Shaping a nanobody against a cold-shock domain

The target is a CSD (cold-shock domain) protein from unclassified Acidobacteriota: MTGIVKKIDAQGFGIIDGADGSKVPFIRSDVMNRHILEPGQKVIFSVRRVKDQAFAENVVVMREQHNW

The starting binder is a nanobody of 120 residues: QVQLQESGGGLVQAGGSLRLSCAASGSDVIEYYLGWYRQAPGKEREFVAGINIFGRTLYADSVKGRFTISRDNDTVYLQMNSLKPEDTAVYYCAAIPFESFDPGATPDYWGQGTQVTVSS

Computed backbone of the complex, before any changes:
Amino acid sequence: MTGIVKKIDAQGFGIIDGADGSKVPFIRSDVMNRHILEPGQKVIFSVRRVKDQAFAENVVVMREQHNW
Amino acid sequence: QVQLQESGGGLVQAGGSLRLSCAASGSDVIEYYLGWYRQAPGKEREFVAGINIFGRTLYADSVKGRFTISRDNDTVYLQMNSLKPEDTAVYYCAAIPFESFDPGATPDYWGQGTQVTVSS
Repeated sequence: MTGIVKKIDAQGFGIIDGADGSKVPFIRSDVMNRHILEPGQKVIFSVRRVKDQAFAENVVVMREQHNW
Repeated sequence: QVQLQESGGGLVQAGGSLRLSCAASGSDVIEYYLGWYRQAPGKEREFVAGINIFGRTLYADSVKGRFTISRDNDTVYLQMNSLKPEDTAVYYCAAIPFESFDPGATPDYWGQGTQVTVSS
């Protein structure tokens, strides 16, 4: 799934605005490639469900220099 | 928009236990830390405990080791053990903005409150 980082706190907890309109929580330890996350970054991620709650995992920051 | 509804308050003797529940609903619940505040008669409302969707917790020093906060999706629980008369208060469920969570932050949303009375 793709989405945009909406916010992240100083403790490494964040929310992604999913491309499907969902809000998906993530933690920094689930972010691949050692990227420093900032609001507005485009990401690709897997969704894991725990008791009907979706969480993002395997989060990869997409390149921001897309010129399409 | 978050709506909060507390339950589980009551009368208990000192040394006893009580479990509070808070059902949260709304389109934005996941963006909030959920927590408990309390207000004793004649005192200001004070922070008790908070928890995020990932299970990270924060406690006031006065309740550490006695109270345990937990969260199951949009339902938050406060297990209160070894209760003392000074724990007597109205307990409020609250939603604190994700980026503003600290003991001094003002929650955006409050429940109605549930009375907890600890007799000696």

The site lies mostly on the target's strands. Phe13, Ile15, Pro25, Phe26, Ile27 and Phe55 offer a hydrophobic surface, accompanied by the polar Lys7, Asp9, Lys23 and Gln53, with Gln11 and Lys51 in loops. We number each chain sequentially, without an antibody scheme.

Every structure and outcome here is a computational prediction, untested by experiment. Each round modifies the best design so far, which we call the reference. We begin with the starting nanobody, which the prediction cannot place reliably on the target.

Round 1. We try S27G+N52K+F98V, one substitution in each of the binder's CDR loops, at residues with no established contacts. The set is predicted to reduce affinity. Removing a hydroxyl, adding a positive charge and shrinking an aromatic side chain leave the pose uncertain, so contacts cannot tell us why.

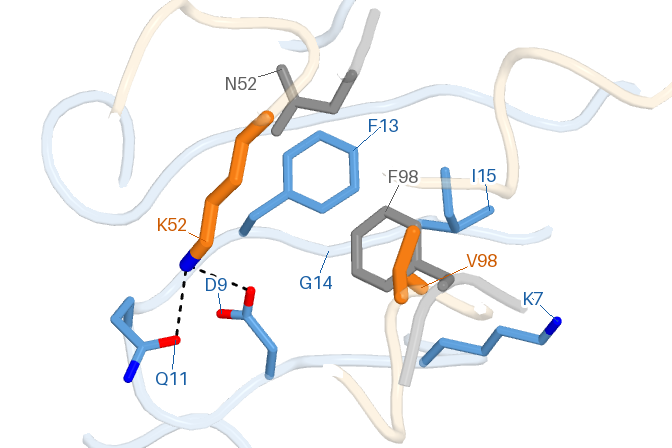
F98V and N52K near target Lys7, Asp9 and Phe13, with old side chains in gray, new ones in orange and target residues in blue. Here and below, any dashes link polar atoms that lie close in one sampled model; the text goes by what most predictions agree on, which may be fewer bonds.

Round 2. I30V+I53K+R56N shortens one isoleucine, gives another a charge and removes the arginine, none with a known partner. This binder is a weaker predicted hit than the reference. It also lacks a dependable pose, and the loss of hydrophobic surface is only a possible explanation.

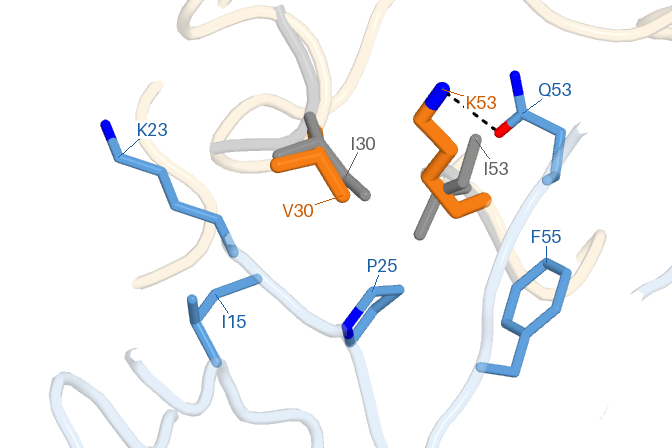
I30V and I53K with target Ile15, Pro25 and Phe55.

Round 3. Again with no contacts to guide us, we exchange a ring, an amide and a basic side chain. Carrying Y33H+N52I+R56K, the nanobody is expected to bind more weakly than the reference. Keeping a ring at position 33 and a positive charge at 56 sounds conservative, but no clear interface emerges to explain the result.

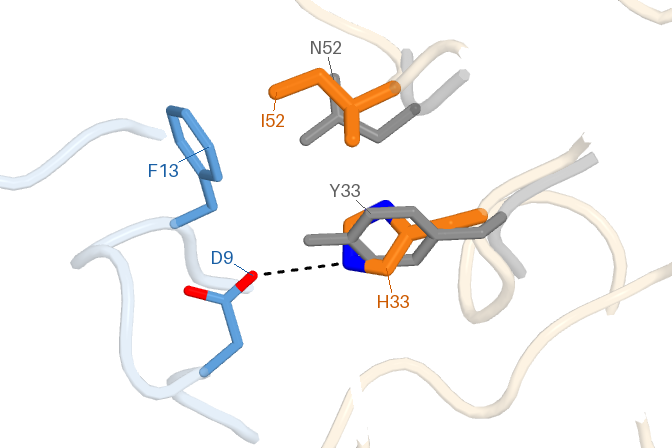
Y33H and N52I with target Asp9 and Phe13.

Round 4. I53Y+F54Y+F98Q puts two tyrosines in CDR2 and an amide in CDR3, replacing hydrophobic residues whose partners are unknown. Predicted target engagement falls relative to the reference. All three positions become more polar, which may suit this surface poorly, though the pose remains unresolved.

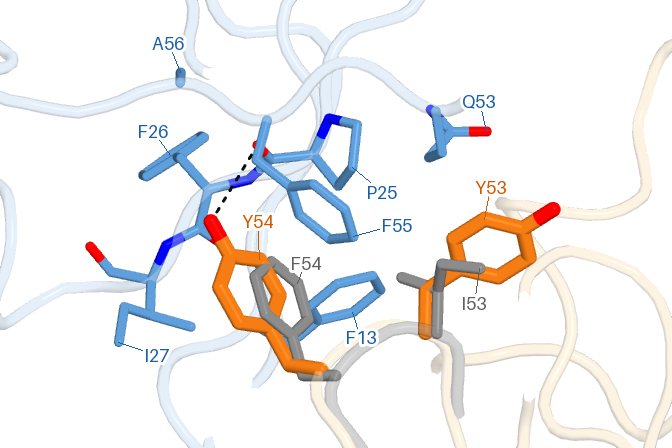
F54Y and I53Y with target Phe13, Pro25, Ile27 and Phe55.

Round 5. S27G+R56L+F98Y revisits three positions without established contacts, now making 56 hydrophobic and adding a hydroxyl to the ring at 98. Modelled affinity declines from the reference. The binder is still not placed with any confidence, and we cannot assign a cause.

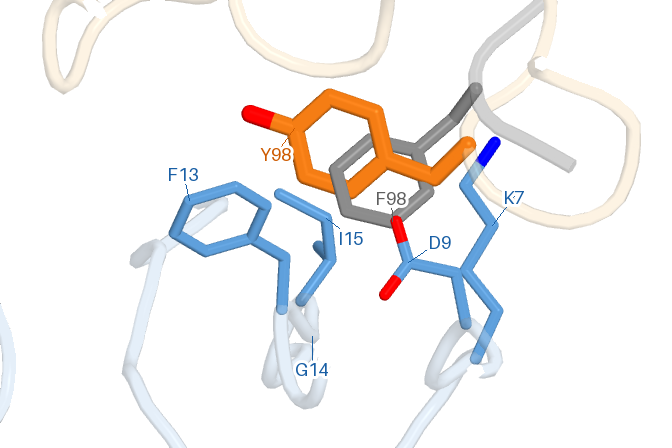
F98Y with target Lys7, Asp9, Phe13 and Ile15.

Round 6. E31G+I53V+F98Q removes an acid, trims an isoleucine and replaces a ring with an amide, again at residues with no known partners. The prediction marks this set as affinity-reducing. There is no trustworthy pose, and one substitution could easily mask another's effect.

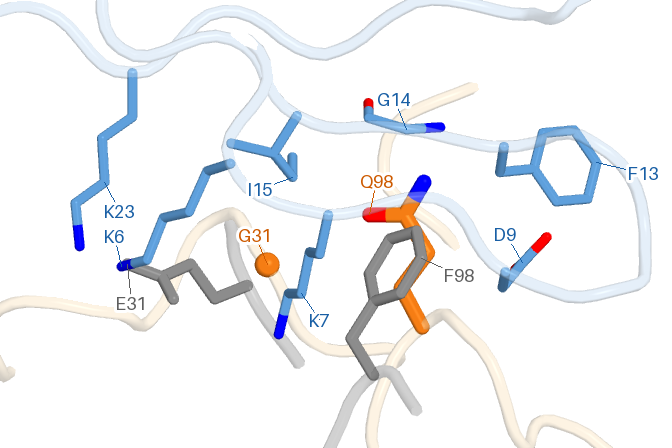
F98Q and E31G with target Lys6, Lys7, Phe13 and Ile15.

Round 7. I30F+E31F+R56Y installs three aromatic rings where the old side chains have no assigned contacts. The result is a weaker computed hit than the reference, which remains the starting sequence. Adding aromatic surface in this combination is not enough to define an interface.

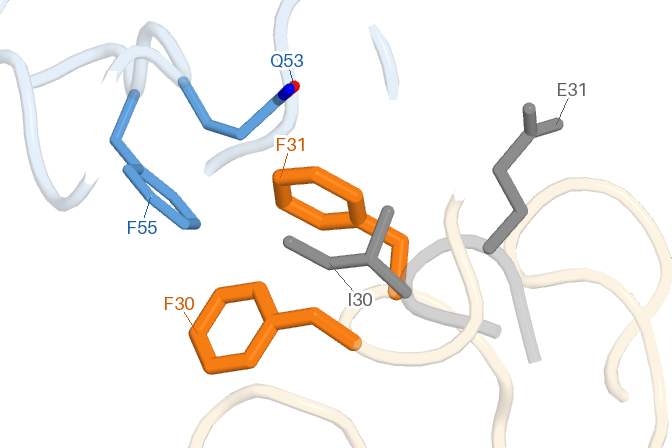
E31F and I30F with target Gln53 and Phe55, the old binder laid onto the new pose.

Round 8. Next we replace Ile53, Arg56 and Phe98 of the binder, all still without defined partners. Carrying I53V+R56Q+F98M, it is predicted to bind more strongly and becomes the reference. Now we have a pose. Val53 rests against target Phe13, Pro25 and Phe55, while Gln56 hydrogen-bonds to the backbone of target Gln11. Met98 lies along target Lys7, Ile8, Asp9, Phe13 and Gly14, where its flexible chain may fit better than a rigid or branched one. We cannot divide the credit, although round 6 shows that valine at 53 does not guarantee a gain.

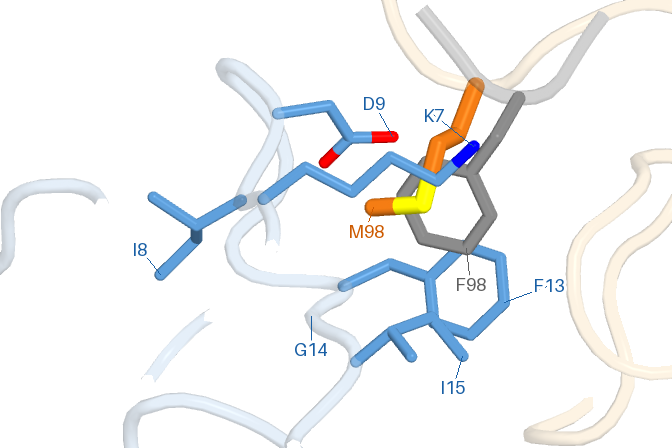
F98M with target Lys7, Ile8, Asp9, Phe13 and Gly14.

Round 9. I30L+E31Q changes two neighbours in CDR1. Binder Ile30 touches target Lys23 and Pro25. Binder Glu31 forms salt bridges with target Lys6 and Lys7 and also lies against Ile15 and Lys23. Predicted engagement drops sharply relative to the reference, and the pose is no longer reliable. Glutamine keeps roughly the shape of glutamate without its charge, so the salt bridges are a likely loss, though leucine's different branching may also matter.

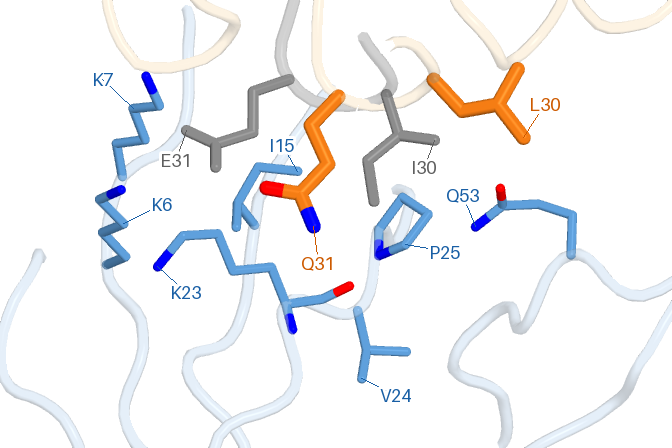
E31Q and I30L with target Lys6, Lys7, Lys23 and Pro25, the variant laid onto the earlier design's pose.

Round 10. D28E+N52E lengthens Asp28, which only grazes target Lys23, and replaces Asn52, which sits against target Phe13. Computed affinity declines from the reference. No dependable pose remains. A carboxylate beside a phenyl ring may be costly to bury, but we have not separated the two substitutions.

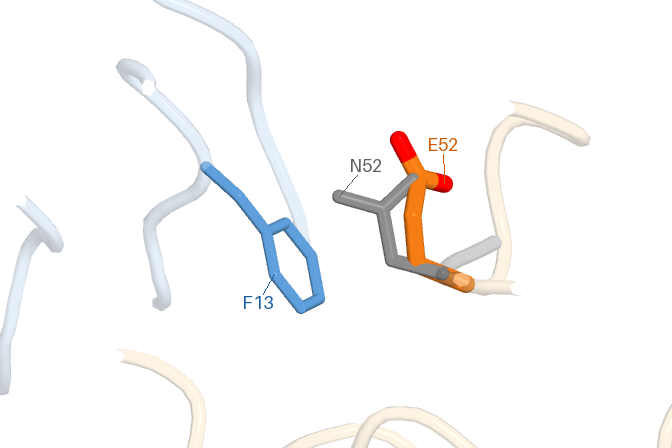
N52E with target Phe13.

Round 11. E31S+Y33K+Q56I alters three polar anchors. Glu31 pairs with the target's lysines, Tyr33 hydrogen-bonds to target Asp9 and Gln11 while touching Phe13, and Gln56 bonds to the target's Gln11 backbone. The set is predicted to be strongly affinity-reducing, and the pose becomes uncertain. Serine cannot make the salt bridges, and isoleucine has no side-chain hydrogen-bonding group. Lysine might complement target Asp9, but it gives up the ring against Phe13.

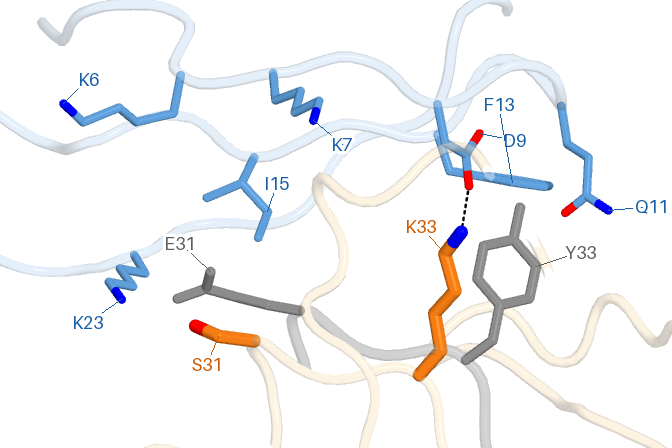
E31S and Y33K with target Lys6, Lys7, Asp9, Gln11 and Phe13.

Round 12. I30F+P103A enlarges Ile30, which touches target Lys23 and Pro25, and replaces a CDR3 proline with no lasting target contact. This binder is a much stronger predicted hit and becomes the reference. Phe30 keeps both partners and reaches target Ile15 and Gln53, while binder Glu31 trades its salt bridge with target Lys6 for one with Lys23. The broader ring plausibly fills this patch better. Ala103 makes no steady contact, but could act through loop shape. I30F also appeared in round 7, so any benefit seems to depend on the surrounding residues.

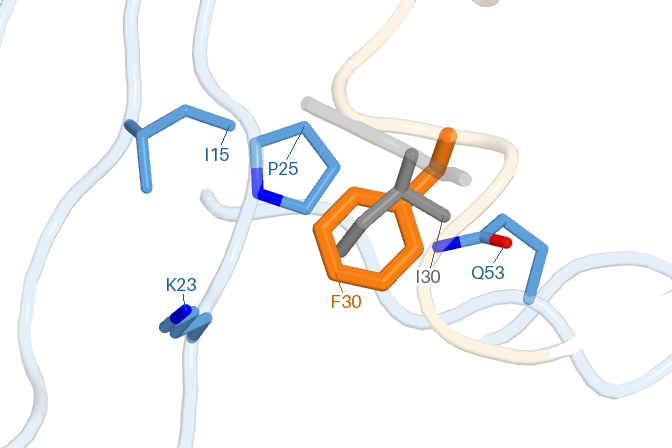
I30F with target Ile15, Lys23, Pro25 and Gln53.

Round 13. Binder Asp28 still only brushes target Lys23, whereas Val53 nestles against target Phe13, Pro25 and Phe55. Carrying D28E+V53S, the nanobody is expected to bind far more weakly than the reference. We lose the defined pose. Serine probably leaves that hydrophobic patch poorly covered, although D28E has now appeared in two setbacks and may contribute.

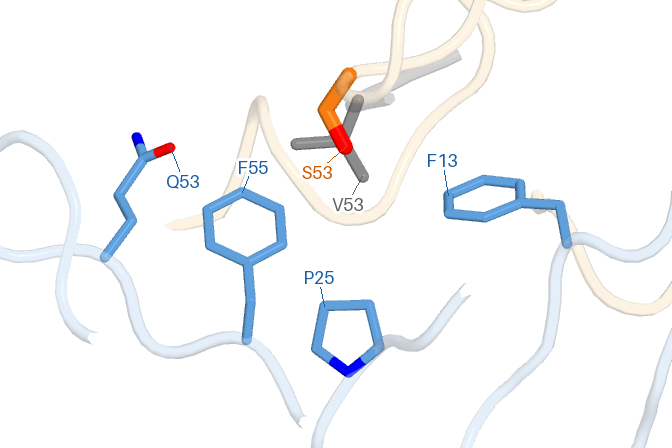
V53S with target Phe13, Pro25 and Phe55.

Round 14. D28Y+T57N+G104N replaces the aspartate at the edge of target Lys23 and two residues with no persistent target contacts. Predicted engagement improves, and this design becomes the reference. Tyr28 now lies against target Lys23, plausibly along its hydrocarbon stem, while neither new asparagine holds a contact. Elsewhere, binder Asn73 meets target Gln53 and Met98 reaches target Ile15. Tyr33 loses its packing against target Asp9, and Val53 leaves target Pro25. The gain may therefore reflect a shift across the interface as well as the new ring.

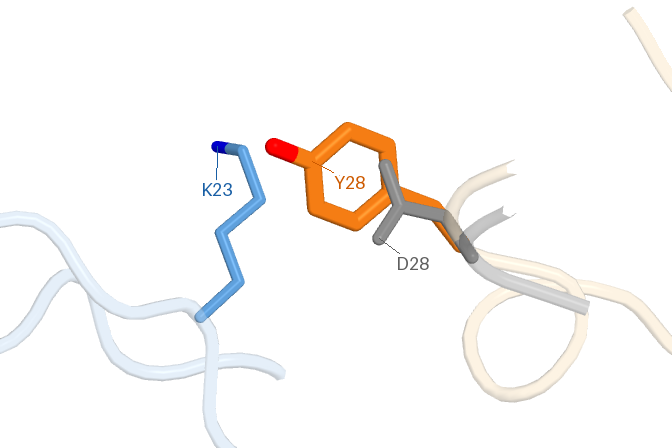
D28Y with target Lys23.

Round 15. N52I+V53F+Q56L makes CDR2 more hydrophobic. Asn52 touches target Phe13, Val53 touches target Phe13 and Phe55, and Gln56 lies against target Gln11 and Ile27 while keeping its backbone hydrogen bond. Modelled affinity falls far below the reference, with no reliable pose. Phenylalanine may be too bulky for valine's place, and leucine cannot supply the hydrogen bond. Even against an aromatic surface, shape and polar partners seem to matter.

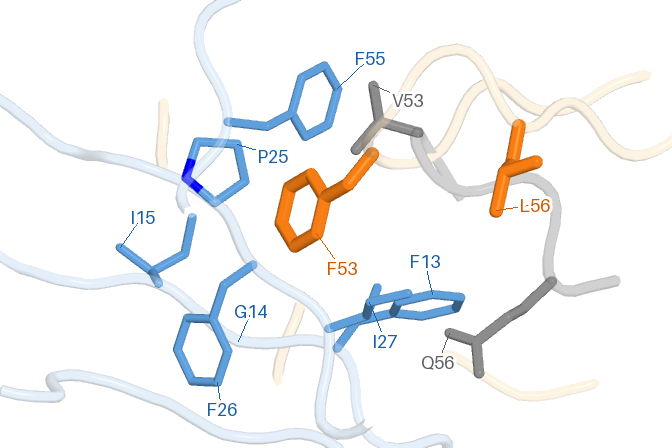
V53F and Q56L with target Phe13, Pro25, Ile27 and Phe55.

Round 16. In Y33H+N52L+F54L, all three old residues touch target Phe13. Tyr33 also hydrogen-bonds to target Asp9, and Phe54 extends across target Pro25, Phe26, Ile27 and Phe55. The prediction marks this set as heavily affinity-reducing. The binder can no longer be placed securely. Histidine may fall short of Asp9, and leucine at 54 probably covers less of the patch than the ring does.

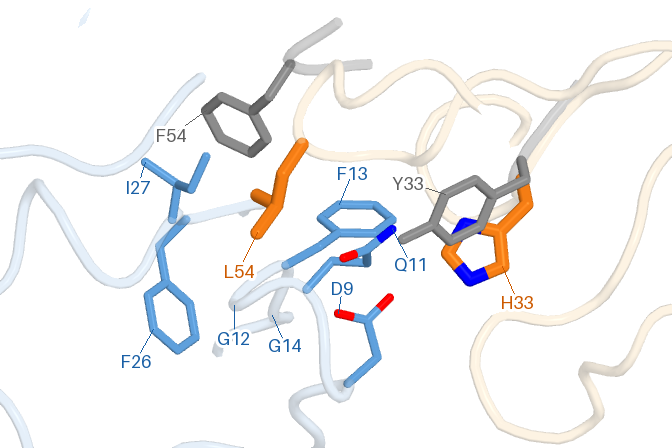
F54L and Y33H with target Asp9, Phe13, Phe26 and Ile27, the variant laid onto the earlier design's pose.

Round 17. E31P+Y33S+F54Y replaces Glu31, which pairs with target Lys7 and touches Ile15, along with Tyr33 at target Asp9 and Phe54 on the hydrophobic patch. This is a far weaker predicted hit than the reference, again without a firm pose. Proline removes the charge and constrains the backbone, serine lacks tyrosine's reach, and the new hydroxyl at 54 may be buried without a partner. Any of these could contribute.

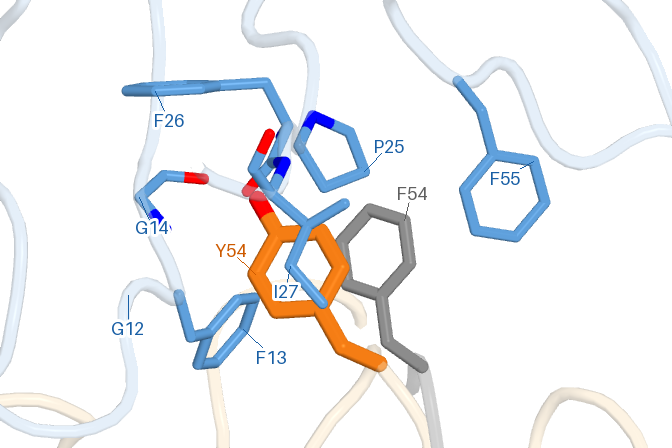
F54Y with target Phe13, Pro25, Phe26, Ile27 and Phe55, the variant laid onto the earlier design's pose.

The best design overall comes from round 14 and carries D28Y+I30F+I53V+R56Q+T57N+F98M+P103A+G104N: QVQLQESGGGLVQAGGSLRLSCAASGSYVFEYYLGWYRQAPGKEREFVAGINVFGQNLYADSVKGRFTISRDNDTVYLQMNSLKPEDTAVYYCAAIPMESFDANATPDYWGQGTQVTVSS

It is predicted to bind far better than the start, although confidence in its interface is only moderate.

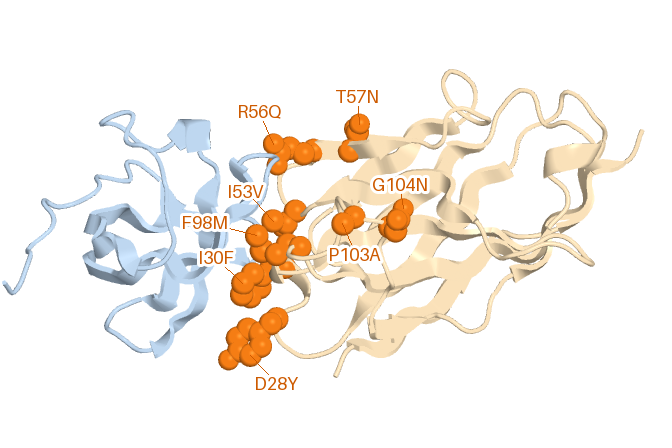
The whole final complex, with the target in pale blue, the binder in pale orange and side chains that differ from the start as orange spheres.

So what does this target want? The predictions favor hydrophobic coverage of the surface around its Phe13. The binder supplies a phenyl ring at 54, a compact valine at 53 and a flexible methionine at 98, with Asn52 alongside. They also favor aromatic rings at binder positions 28 and 30, both against target Lys23, with Phe30 extending to Ile15 and Pro25.

Around that core, the predictions favor matched polar partners. Binder Glu31 and Glu99 pair with target Lys7, Tyr33 bonds to target Asp9, and Gln56 bonds to the backbone of target Gln11. In the framework, Asp72 forms a salt bridge with target Lys51, and Asn73 bonds to that lysine's backbone.

The predictions argue against removing the acid at 31, replacing Tyr33, Asn52 or Phe54, putting a polar or bulky residue at 53, and making 56 hydrophobic. Because every substitution comes in a group, these are patterns across designs, and the effect of each one alone remains uncertain.